Nanobody variants against a tail completion protein

The surface this nanobody covered on the tail completion protein centred on an alanine-rich helix. An exposed strand ran along one side, and on the other lay the end of a second helix and the loop following it.

Target sequence: MAGTSRDTKALVMAALAAALPSTEVVSTVPYANGDPPDPLVLVIATGGQGQHHRVLSTGQVTIDSFAPTTGQAMRLALRVDAVINALVAGHDWPVTKVTGNAPAESPDPTITAARATATYQITTRNQP

Starting nanobody: ELQLVESGGGLVQAGGSLTVSCAASGFTIEDYAMGWSRQAPGKERELVAAILSTLVTLYADTVKGRFTISRDNAKNTLYLQMNSLKPEDTAMYYCAKHVYSEGRATTYWGQGTQVTVSG

The two are predicted to dock like this:
Amino acid sequence: MAGTSRDTKALVMAALAAALPSTEVVSTVPYANGDPPDPLVLVIATGGQGQHHRVLSTGQVTIDSFAPTTGQAMRLALRVDAVINALVAGHDWPVTKVTGNAPAESPDPTITAARATATYQITTRNQP
Amino acid sequence: ELQLVESGGGLVQAGGSLTVSCAASGFTIEDYAMGWSRQAPGKERELVAAILSTLVTLYADTVKGRFTISRDNAKNTLYLQMNSLKPEDTAMYYCAKHVYSEGRATTYWGQGTQVTVSG
Repeated sequence: MAGTSRDTKALVMAALAAALPSTEVVSTVPYANGDPPDPLVLVIATGGQGQHHRVLSTGQVTIDSFAPTTGQAMRLALRVDAVINALVAGHDWPVTKVTGNAPAESPDPTITAARATATYQITTRNQP
Repeated sequence: ELQLVESGGGLVQAGGSLTVSCAASGFTIEDYAMGWSRQAPGKERELVAAILSTLVTLYADTVKGRFTISRDNAKNTLYLQMNSLKPEDTAMYYCAKHVYSEGRATTYWGQGTQVTVSG
């Protein structure tokens, strides 16, 4: 009996909020007419494989890290990277696999803040 | 009406154990990411442990293997079991509720409970 896919973005948002208590974590672009507050982390659901093997789902998130300088943005992105990779715990854990790319500098010419980005695939057990 | 009330802090010798508790009211803890953070004098607040609504747990590297986060949904209470305590674990320990709403993550903090490790 197939279960329901987990909300990968919500899981990631909660994990980042817990791990980065002094960093604003958002899932919508709050700066359409200005610079983002810094430091800031933006989490976007970007798809993924969806359900597979009847009991698993793989969701994809793209995470942008903003800071005043490129070095600061990369350091924040590396902290994010560590949190995401820590989601995989031992047995009986809803998160069974995490894959992704190393954070990369990704400047946005429409804003003055520096940006680093990474994309992750997160596999979880379906909800009953 | 949301309240997070920490308790169980105190003075303990190095190598000892201590459990801190966070009684929550005004919401159901199993529906949210809950966590413990700590702040030592002159330092920034840092994650100690978190437990997500999915039961995924996160631990700071400095406490892995020594600390265990858990929750009792019937008592609506979050726990942190601290074993093999070291002087560097001395800090104010804060309970946290983490909420994702309206495109933003928000954290609600308790008032904290002091843990002091001597020796």

All structures and outcomes here were computed, and none was measured at the bench. Numbering runs sequentially along each chain, without an antibody scheme. Each trial changed the best nanobody so far, called the parent sequence, and was compared with it.

Trial 1. The change was H to M at position 98 in CDR3, where the histidine rested against A17 and A18 of the target's central helix. The predicted outcome for binding was a decline. The variant could not be placed reliably on the target, so any explanation is an inference: a flat ring may cover these alanines better than a flexible chain.

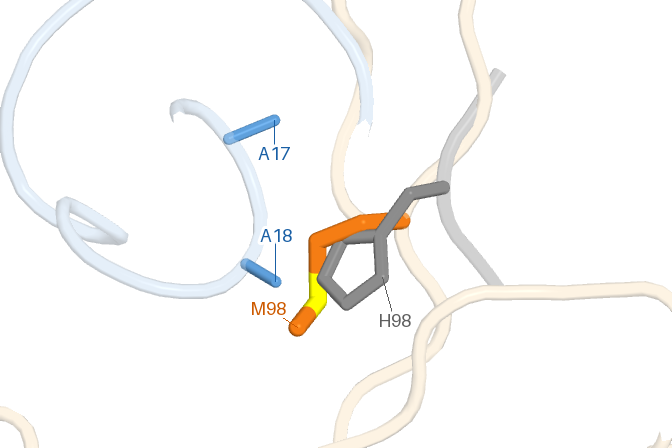
H to M at position 98 beside target A17 and A18, with the old side chain gray, the new one orange and target residues blue. Only one of the repeated predictions is pictured each time, with dashes for its possible hydrogen bonds; the discussion ignores those that don't recur across predictions.

Trial 2. L to Y at position 52 replaced a CDR2 leucine lying across target L11, A14 and A15. This variant was predicted to engage the target less strongly than the parent sequence did. Its binding geometry was uncertain, but a rigid phenol was probably hard to accommodate so close to the helix.

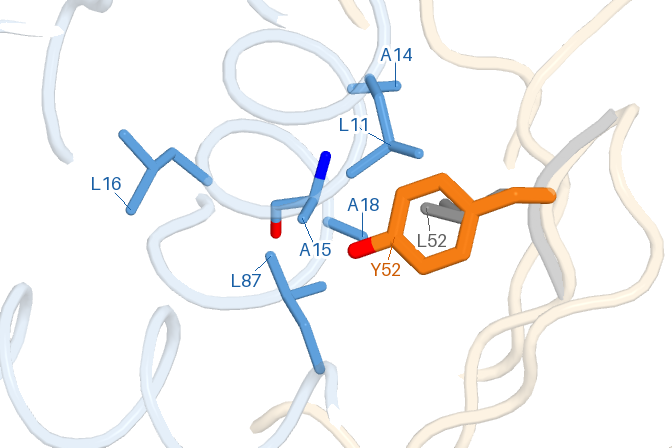
L to Y at position 52, overlaid on the parent's pose, with target L11, A14, A15 and L87.

Trial 3. L to K at position 52 altered the same contact with target L11, A14 and A15. Set against the parent sequence, the variant was a weaker binder in the prediction. No dependable complex emerged. Lysine and tyrosine both have polar ends, which suggests that this nonpolar patch preferred a purely aliphatic partner.

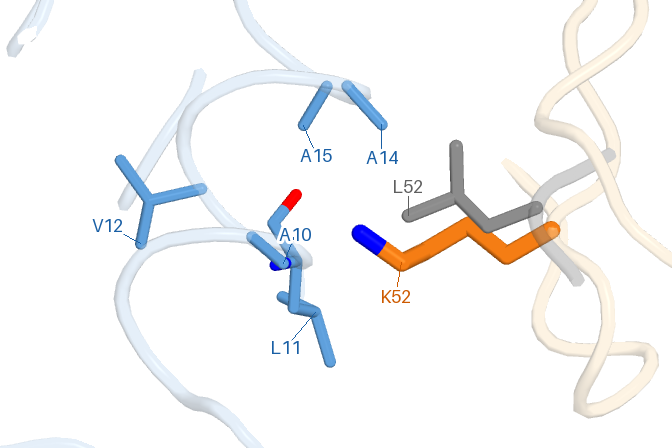
L to K at position 52, overlaid on the parent's pose, near target L11, A14 and A15.

Trial 4. A to V at position 50 enlarged a CDR2 residue that only grazed target A18. Versus the parent sequence, predicted binding was weaker. The new contacts could not be assigned, though valine's extra methyl groups may have crowded either the helix or the nanobody's own side chains.

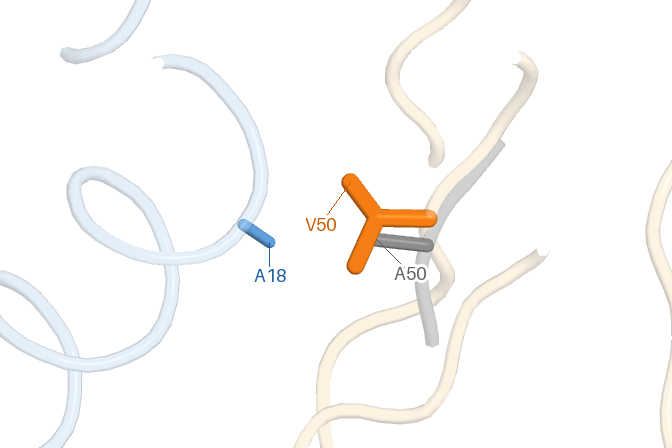
A to V at position 50, opposite target A18.

Trial 5. V to Y at position 56 changed the CDR2 residue nestled among target L87, W93, P94 and V95. Once it was introduced, the nanobody was expected to bind more weakly. The modelled placement was unreliable; plausibly the corner between helix and loop was too shallow for an aromatic ring.

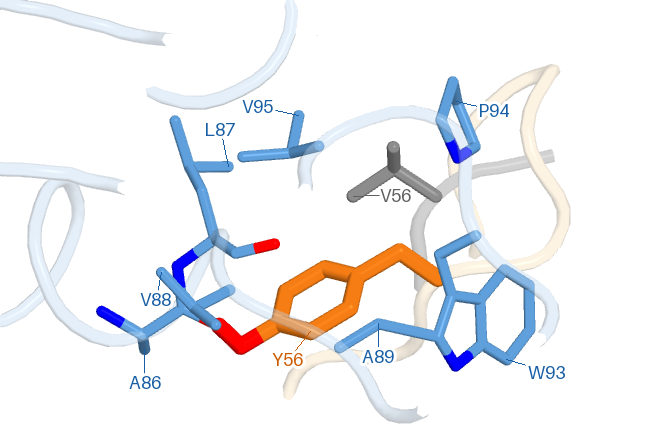
V to Y at position 56 among target L87, W93, P94 and V95.

Trial 6. Two changes came together, V to W at position 56 and L to I at position 58. The valine sat in the corner just described, while the leucine bridged target A15 and L87. The computed result was a decline in binding, with no trustworthy arrangement of the complex. Tryptophan's bulk would fit the previous result, but isoleucine's different branching could also have mattered.

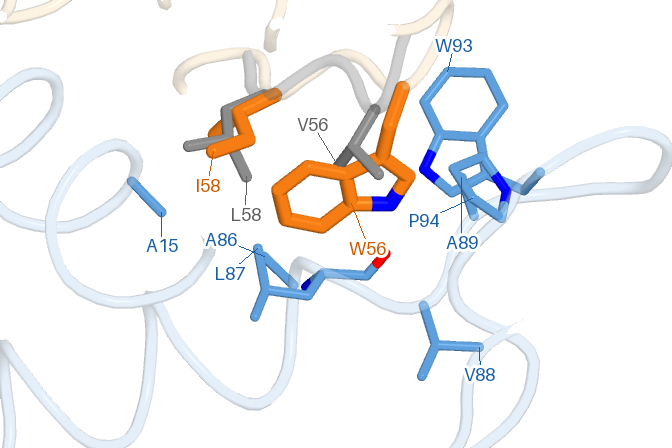
V to W at position 56 and L to I at position 58, overlaid on the parent's pose, with target A15, L87, W93 and P94.

Trial 7. G to H at position 103 added a side chain where the CDR3 backbone hydrogen-bonded to the backbone of target S27. The variant was predicted to engage the target about as strongly as the parent sequence did. Histidine kept that bond, made further hydrogen bonds to S27 and leaned on target T28. Elsewhere, nanobody L47 traded target A18 for P21, and nanobody V56 and L58 lost target P94 and A15, respectively. Gains and losses may have cancelled, and the change was not kept.

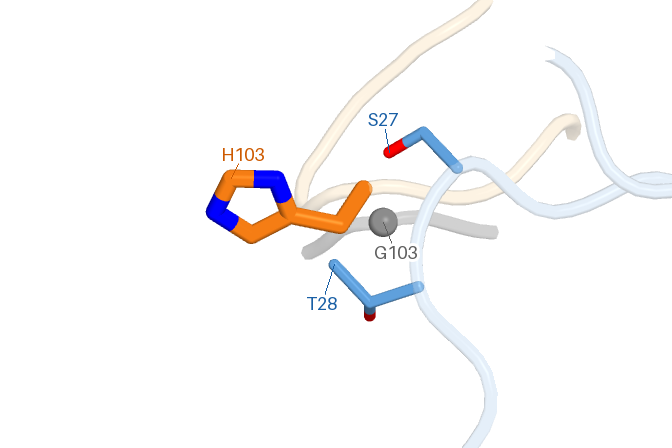
G to H at position 103 beside target S27 and T28.

Trial 8. T to V at position 54 was paired with L to F at position 58. The threonine had touched target P94, and the leucine target A15 and L87. Compared with the parent sequence, this was a weaker predicted binder, and its contacts were unresolved. Phenylalanine may have fitted poorly between the two helices, although neither change was tested alone.

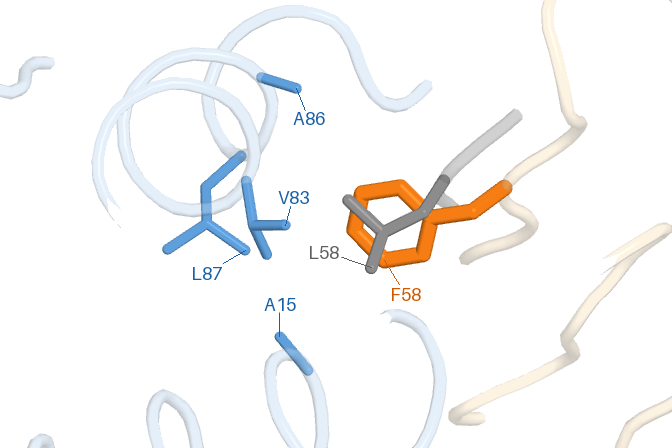
L to F at position 58 with target A15, V83, A86 and L87.

Trial 9. G to F at position 103 again replaced the glycine bonded to the backbone of target S27. Against the parent sequence, computed binding was weaker, and no clear binding mode was found. Since histidine had been tolerated, losing glycine was unlikely to be the whole cause. Phenylalanine perhaps added bulk without a compensating side-chain hydrogen bond.

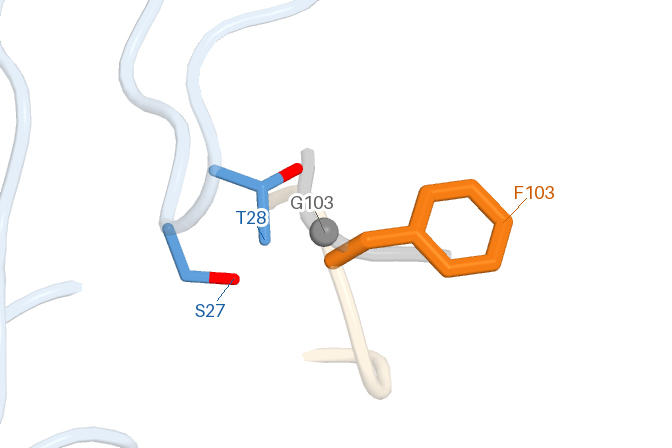
G to F at position 103 beside target S27 and T28.

Trial 10. T to F at position 107 changed a CDR3 residue that just brushed target A17. With it in place, the nanobody became a weaker binder in the prediction. Its position on the target was uncertain, but the light original contact may have left too little room for a ring.

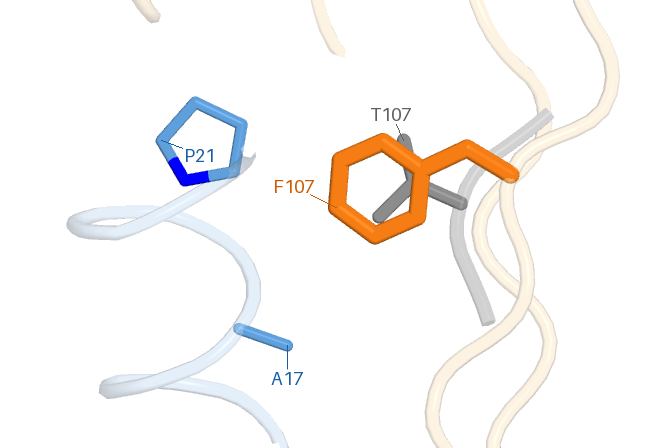
T to F at position 107 near target A17 and P21.

Trial 11. The change was Y to R at position 100 in CDR3. The tyrosine had hydrogen-bonded to target K9 and S27 and lain against A10, M13 and S27. Predicted binding declined, leaving no reliable structure to inspect. Arginine probably suited the nonpolar A10 and M13 poorly, and its charge may have been repelled by K9.

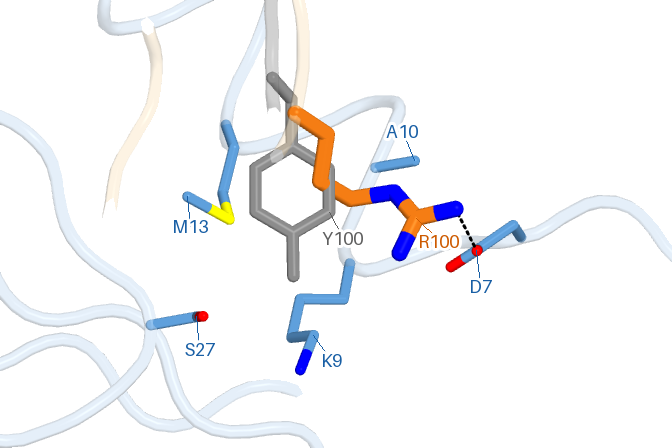
Y to R at position 100 with target D7, K9, A10, M13 and S27.

Trial 12. With the starting nanobody still the parent sequence, T to I at position 57 replaced a CDR2 residue touching target W93. The variant was predicted to engage the target far more strongly, and it became the parent sequence. The isoleucine had no consistent contact with the target, so the contacts did not explain the gain. It may have acted indirectly, by steadying CDR2 between the interface residues V56 and L58.

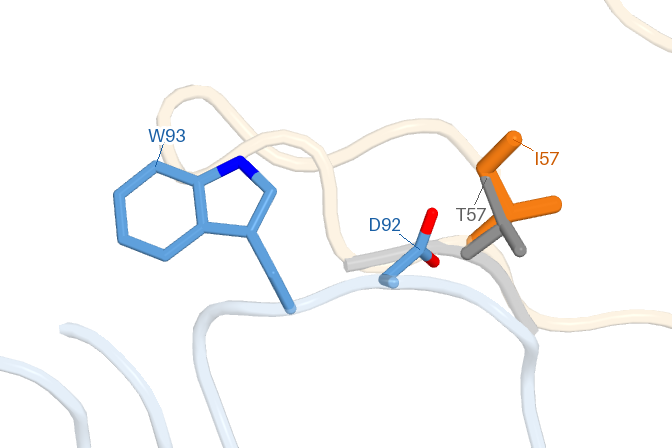
T to I at position 57 near target D92 and W93.

Trial 13. T to N at position 54 came with Y to V at position 100. In the current parent sequence the threonine touched target L11, while the tyrosine still bonded to target K9 and S27 and covered A10 and M13. Set against that parent, the variant was a stronger predicted binder, and both changes were carried forward. Valine gave up the hydrogen bonds and sat against target A10, M13 and A14, asparagine had no persistent contact, and nanobody R104 picked up target V26. A compact nonpolar residue may have matched the helix better, but the credit could not be divided between the two changes.

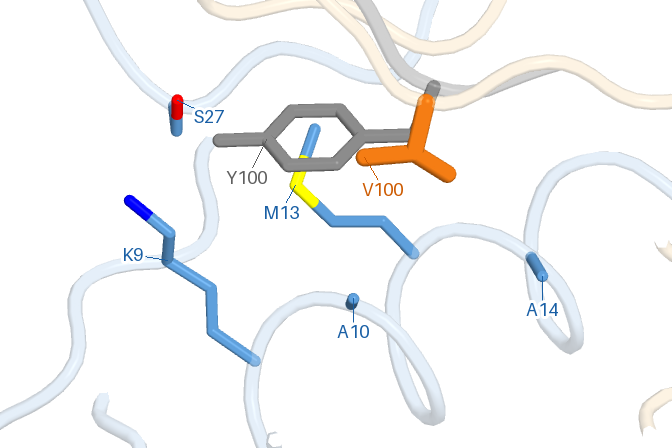
Y to V at position 100 with target K9, A10, M13, A14 and S27.

Trial 14. L to G at position 55 removed a CDR2 side chain resting on target P94. Once it was introduced, the nanobody was expected to bind more tightly, and the change was kept. Glycine hardly reached P94, but nanobody N54 now met that proline and V56 gained target L87, while R104 lost target V26. Glycine's backbone freedom may have let the turn seat its neighbours better.

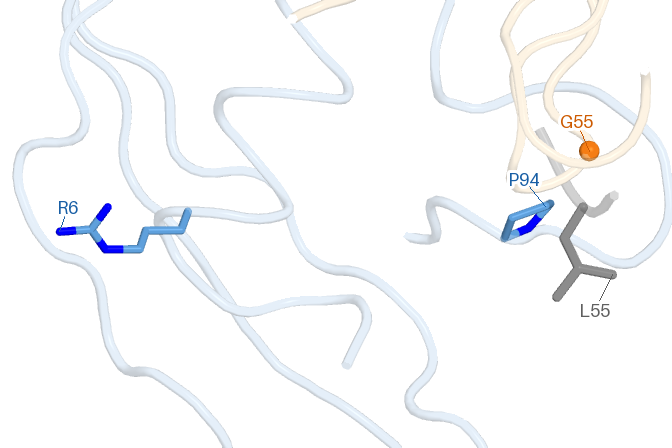
L to G at position 55 near target R6 and P94.

Trial 15. V to F at position 56 replaced the valine now touching target L87 and P94. Versus the parent sequence, modelled binding was weaker, so valine stayed. The ring reached target L87, A89 and W93, but nanobody L47 lost target A18, and nanobody L58 lost target A15 and A86. It likely propped the neighbouring surface away from the helices, which would also fit the tyrosine and tryptophan results.

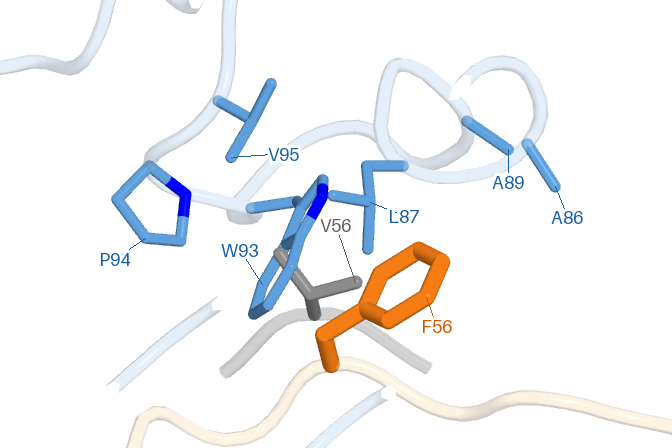
V to F at position 56 among target L87, A89, W93 and P94.

The best design overall came from trial 14 and was predicted to bind far better than the start. It carried T to N at position 54, L to G at position 55, T to I at position 57 and Y to V at position 100.

Final sequence: ELQLVESGGGLVQAGGSLTVSCAASGFTIEDYAMGWSRQAPGKERELVAAILSNGVILYADTVKGRFTISRDNAKNTLYLQMNSLKPEDTAMYYCAKHVVSEGRATTYWGQGTQVTVSG

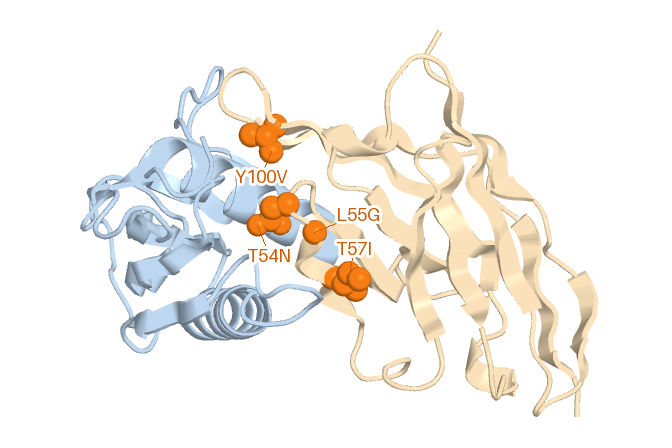
The final complex, with the target pale blue, the nanobody pale orange and side chains that differ from the start as orange spheres.

For this target, the predictions favored mostly compact, nonpolar side chains over the helices: nanobody L52 on target L11 and A15, L58 on A15 and A86, V100 on A10, M13 and A14, and V56 between L87 and P94. Near target A18, they preferred the nanobody's H98 and small A50 to the alternatives tried. The backbones of nanobody G103 and A105 held the target strand at S27 and V25. The framework contributed too, with L47 on target A18 and A19, W109 on P21 and E44 hydrogen-bonded to S22, though these positions were never varied.

The predictions also favored isoleucine at 57 and glycine at 55, which made little direct contact and may have shaped CDR2. They argued against aromatic rings at 52, 56 and 107, phenylalanine at 103, and positive charges facing the central helix from 52 or 100.